A phenylalanine in a loop of ribosome-binding factor A, from a Tissierellia bacterium, was the landmark of this site, and the starting nanobody gathered side chains from all three CDRs around it. The binding effects described here came from structure-based prediction rather than from measurement.

Target sequence: MSDKRIRRIAEEIKKTVSSLILKDLKDPRIDQMASITHVEVSRDYSIAKIYVSTFDQDLMEGTVDGLNSAKGFIKRELSKDLKLRIMPDLIFLSDDSIAKSFELYDILNKVQKEEK

Starting nanobody, numbered sequentially rather than by an antibody scheme: QVQLVETGGGLVQAGGSLRLSCAASGRTSSIPFVAWFRQAPGTEREFVALINLDGNAKYADSVKGRFVISRDNDKNMAYLQMNSLKSEDTAIYYCGAVVGRSGYGYDDERGYDYWGQGTQVTVSS

That phenylalanine, target F55, lay against binder F33, L50, V98, S102, Y106 and Y112. CDR2 ran along target Q32 to I36 and reached the helix bearing S18 and L22. The starting design served as the first lead, and each mutant was built on and compared with the current lead.

F33M, in CDR1, was disfavored by the calculation. The binder's phenylalanine had packed against target M33, T54 and F55, but with methionine no reliable pose emerged. A flexible chain was probably a poor replacement for a flat, rigid ring between these residues.

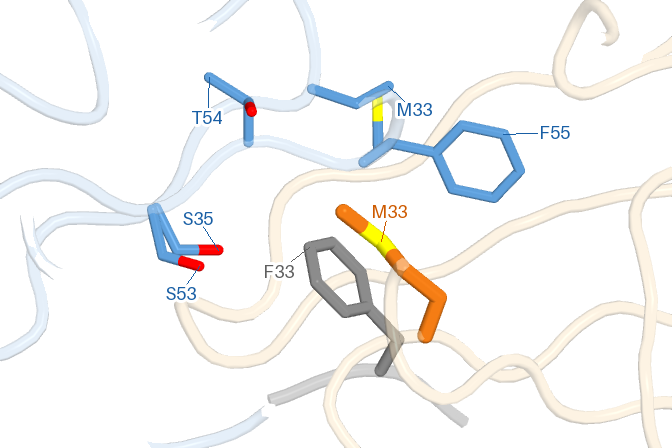
Binder F33M beside target M33, T54 and F55, with the old side chain in gray, the new one in orange and target residues in blue. Only one of the repeated predictions is pictured each time, with dashes for its possible hydrogen bonds; the text follows the consensus of the predictions, so the two can differ.

F33Y was favored by the calculation and became the current lead. Tyrosine kept the packing on target M33, T54 and F55 while adding hydrogen bonds to S35 and to the backbone of M33 and F55. Elsewhere, binder R27 and R101 gained hydrogen bonds to target Y105 and Q57. The hydroxyl likely found polar partners that phenylalanine had left unused.

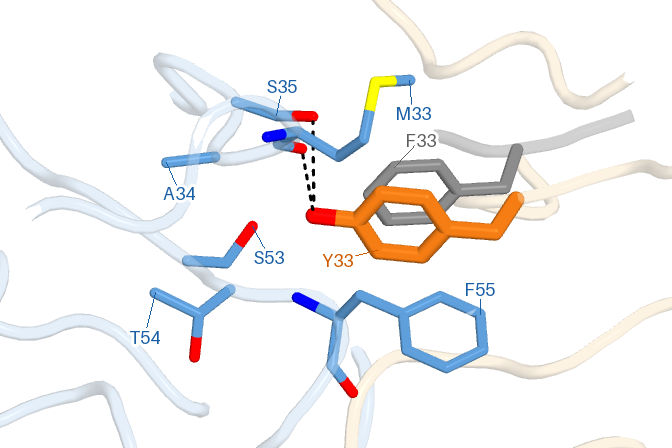
Binder F33Y among target M33, S35, T54 and F55.

The calculation disfavored K58R+Y106I. In CDR2, binder K58 had hydrogen-bonded to target Q32 and packed on Q32 and M33, whereas arginine kept only M33. In CDR3, isoleucine still touched target F55, but binder S102 lost its backbone hydrogen bond to that residue. Either substitution could have been responsible.

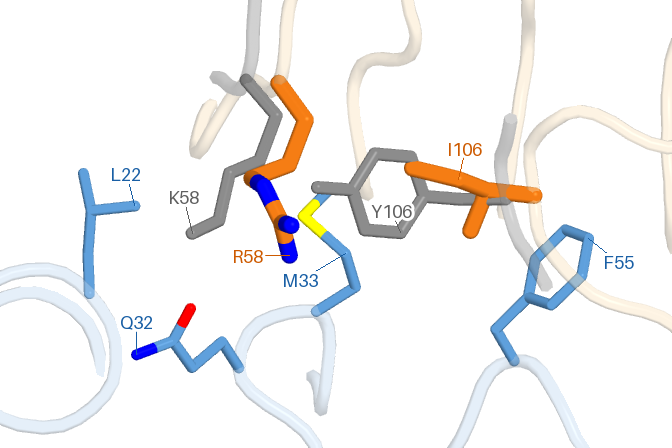
Binder K58R+Y106I with target Q32, M33 and F55.

N56R, in CDR2, was disfavored. Asparagine had bonded to the backbone of target S18 and rested on L22. Arginine kept both and also reached the backbone of Q32 and A34, while binder K58 stopped packing on Q32. The added hydrogen bonds brought no net benefit, perhaps because a long cation was costly to immobilize next to binder K58.

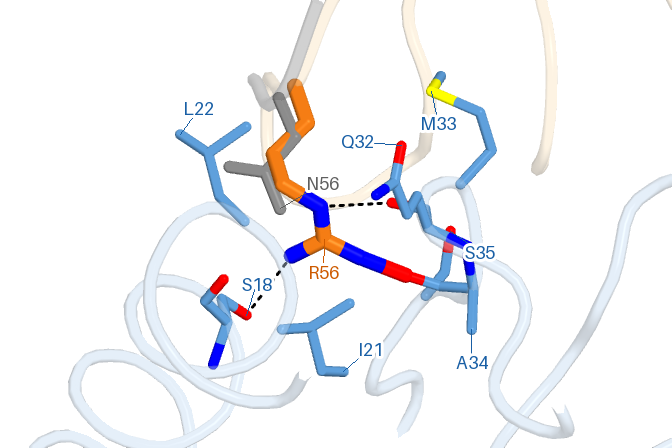
Binder N56R near target S18, L22, Q32 and A34.

For R101P+G105K, both in CDR3, the calculation came out against the mutant. Proline gave up the arginine's hydrogen bond to target Q57 and packed on Q57 and M60. Lysine formed a salt bridge with target D56, where glycine had only grazed F55. Both substitutions would restrict the loop's backbone, which may have outweighed the new charge pair, but their effects could not be separated.

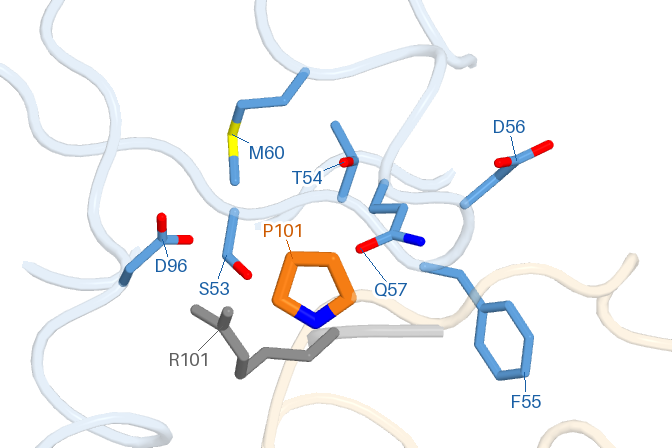
Binder R101P with target D56, Q57 and M60.

N52V+G100S was strongly disfavored, and the mutant could not be placed with confidence. Binder N52, in CDR2, had hydrogen-bonded to target S35 and the backbone of M33 and A34, which a valine side chain cannot do. Binder G100, in CDR3, had made no stable contact, though serine might have altered the loop's shape.

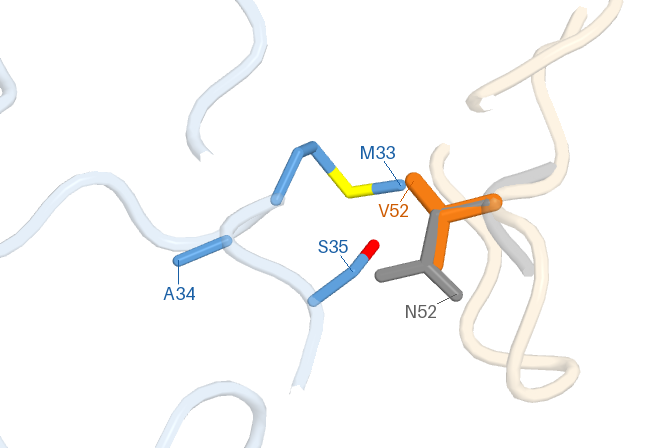
Binder N52V, laid onto the earlier design's pose, beside target M33, A34 and S35.

The calculation strongly disfavored A57H+V99E. Histidine in CDR2, like the alanine before it, only brushed target L22 and M33. Glutamate in CDR3 still lay against target F102, as valine had. Placing a carboxylate on a hydrophobic ring was a plausible cost, though the histidine could not be cleared of a share.

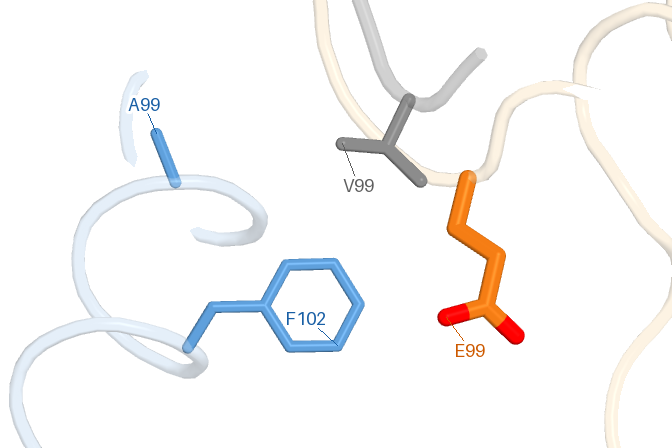
Binder V99E near target A99 and F102.

N52V alone was also strongly disfavored. Without the asparagine's hydrogen bonds to target M33, A34 and S35, the pose again became uncertain. This substitution was therefore enough to cause a large predicted loss without G100S, probably because the target's polar backbone needed an amide-like partner here.

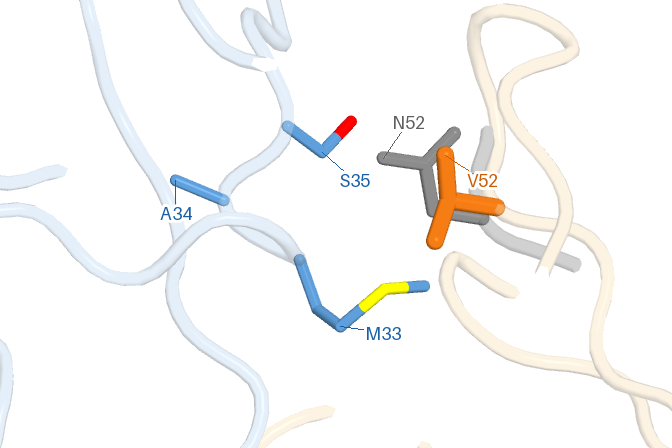
Binder N52V next to target M33, A34 and S35.

With R101L, the calculation went heavily against the mutant. Like proline earlier, leucine packed on target Q57 and M60 and lacked the arginine's hydrogen bond to Q57. Both results suggested that hydrophobic contact was a poor exchange for a long, charged side chain here, although the contacts did not explain the size of this loss.

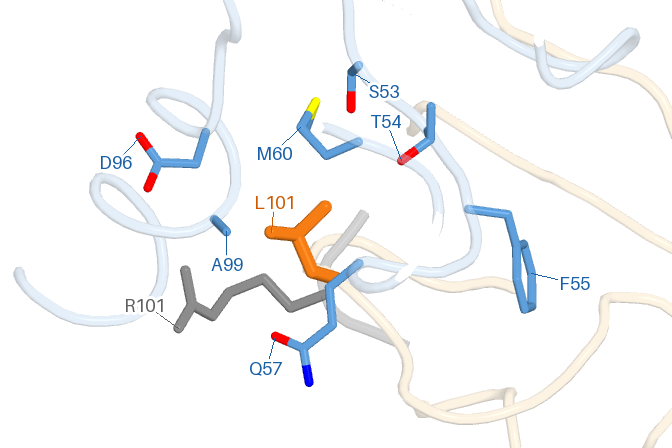
Binder R101L with target Q57 and M60.

G105L was disfavored by the calculation. Leucine, like glycine, scarcely reached target F55, and no other contact changed, so the interface offered no explanation. Both mutants that replaced this glycine had fared worse, which hinted that CDR3 relied on its backbone freedom.

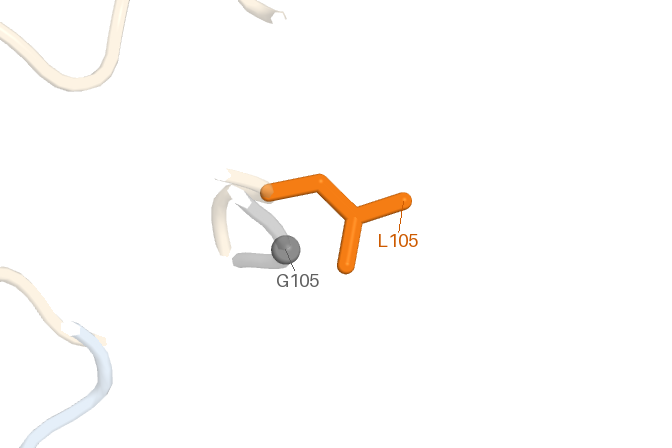
Binder G105L, with no target residue close enough to be drawn.

S30H, in CDR1, was neither favored nor disfavored, and the current lead stayed. Serine and histidine both sat at the fringe, just skimming target I98. The hydrogen bonds from binder R27 to target Y105 and from binder R101 to target Q57 disappeared without evident cost, so neither seemed decisive alone.

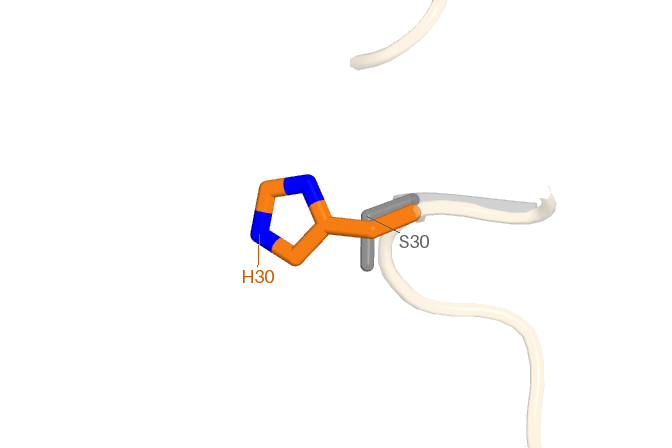
Binder S30H, with no target residue near enough to be shown.

The calculation favored D54N, in CDR2, and this mutant became the current lead, carrying F33Y with it. Asparagine lost the aspartate's hydrogen bond to target S18 but kept the one to the I36 backbone. It packed on S18, S35 and I36, and neighboring binder L53 gained contact with target T37. A neutral amide was probably easier to bury against this strand than a carboxylate, and it could donate hydrogen bonds as well as accept them.

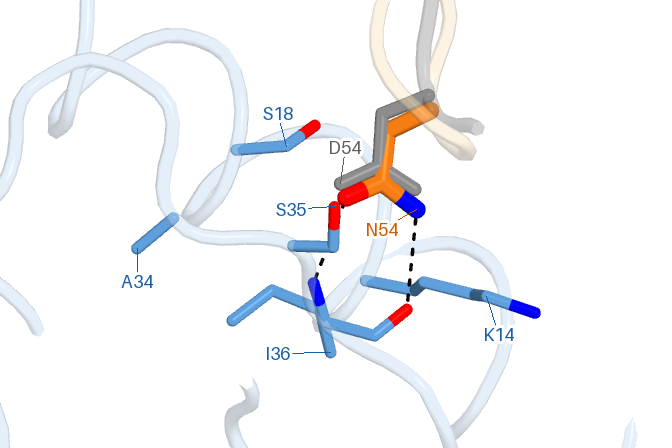
Binder D54N among target S18, S35 and I36.

P32Y+S102R was favored, and both substitutions joined the current lead. In CDR1, proline had touched only target I98, while tyrosine spread across T37, S53 and I98. In CDR3, serine had rested on target F55, whereas arginine lay along Q57 and D58 and formed a salt bridge with D58. The backbones of binder R101 and G103 also gained hydrogen bonds to target Q57 and D56. Broader packing and charge pairing were both plausible benefits, but neither substitution was tested alone.

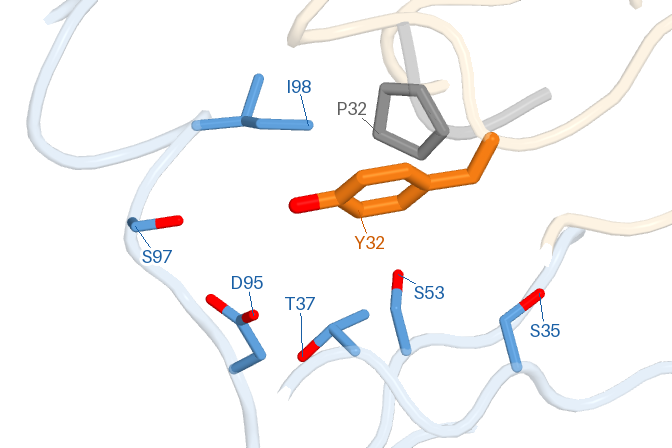
Binder P32Y with target T37, S53 and I98.

N54F was strongly disfavored by the calculation. Asparagine had fitted against target S18 and I36 and bonded to the I36 backbone, but phenylalanine yielded no dependable pose. Since aspartate and asparagine had both been accommodated, the position appeared to need a small polar group rather than a bulky ring.

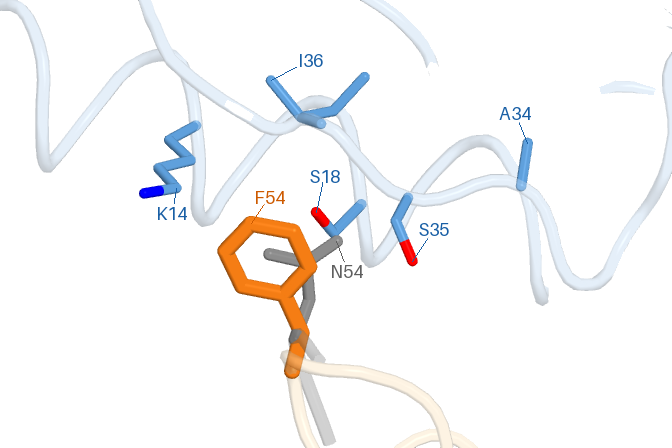
Binder N54F near target S18, S35 and I36.

For Y106H, the calculation was strongly unfavorable. Tyrosine had packed on target F55, but histidine held no lasting contact and the pose shifted. Binder Y32 lost target I98, binder N56 lost target M33, and binder K58 lost its hydrogen bond to target Q32. The smaller, more polar ring probably covered F55 poorly, whereas isoleucine had at least preserved that contact.

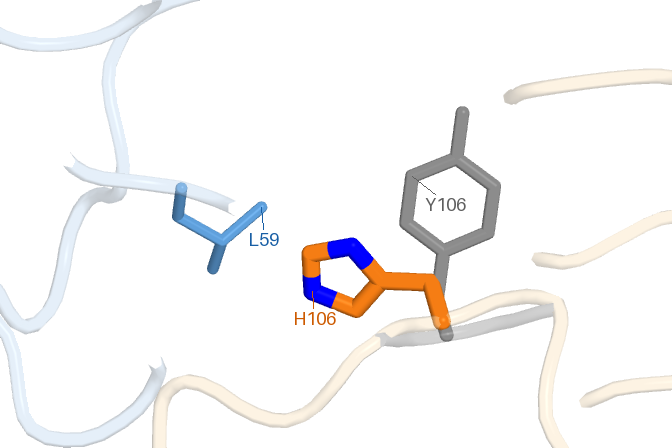
Binder Y106H near target L59, with the old binder laid onto the new pose.

Y33P was heavily disfavored. In the current lead, tyrosine had packed on target M33, T54 and F55 and bonded to S35 and the backbone of M33, S35, S53 and F55. Proline retained only the packing on F55. Binder Y32 also came away from target T37 and S53, and binder L53 from T37, suggesting that Y33 helped seat its neighbors.

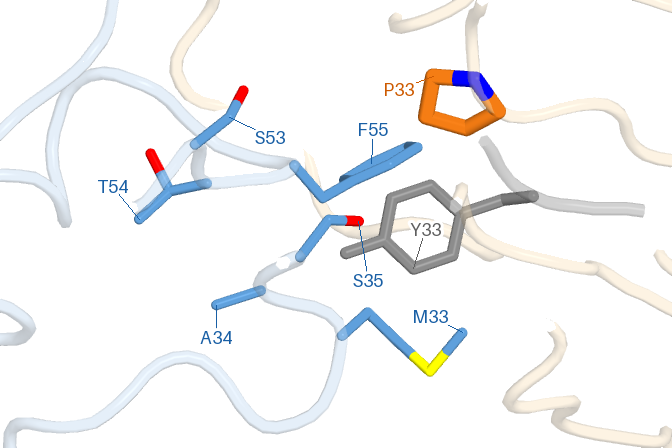
Binder Y33P among target M33, S35, S53, T54 and F55.

The best design overall carried P32Y+F33Y+D54N+S102R. The calculation strongly favored it over the starting nanobody, and its interface was predicted with confidence.

Final sequence: QVQLVETGGGLVQAGGSLRLSCAASGRTSSIYYVAWFRQAPGTEREFVALINLNGNAKYADSVKGRFVISRDNDKNMAYLQMNSLKSEDTAIYYCGAVVGRRGYGYDDERGYDYWGQGTQVTVSS

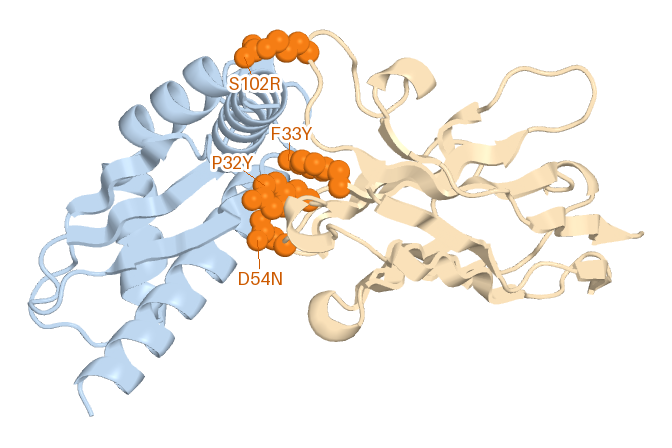
The whole final complex, with the target in pale blue, the binder in pale orange and the side chains that differ from the start as orange spheres.

Taken together, the predictions favored a binder that covered target M33 and F55 with hydrophobic side chains while satisfying the polar groups beside them. Tyrosine at binder position 33 did both, with V98, Y106 and Y112 completing the cover over F55. Along target M33 to I36, small amides were preferred at binder 52 and 54, as was asparagine over arginine at 56. Tyrosine at binder 32, facing target T37, S53 and I98, and arginine at 102, facing target D58, were favored as a pair. Binder R101 and G105 were best left alone, as were K58 and V99 on the weaker evidence of double mutants.

The predictions argued against removing the ring at binder 33, placing hydrophobic residues at 52, 54 or 101, and using histidine at 106. An extra hydrogen bond or salt bridge did not by itself guarantee better predicted binding.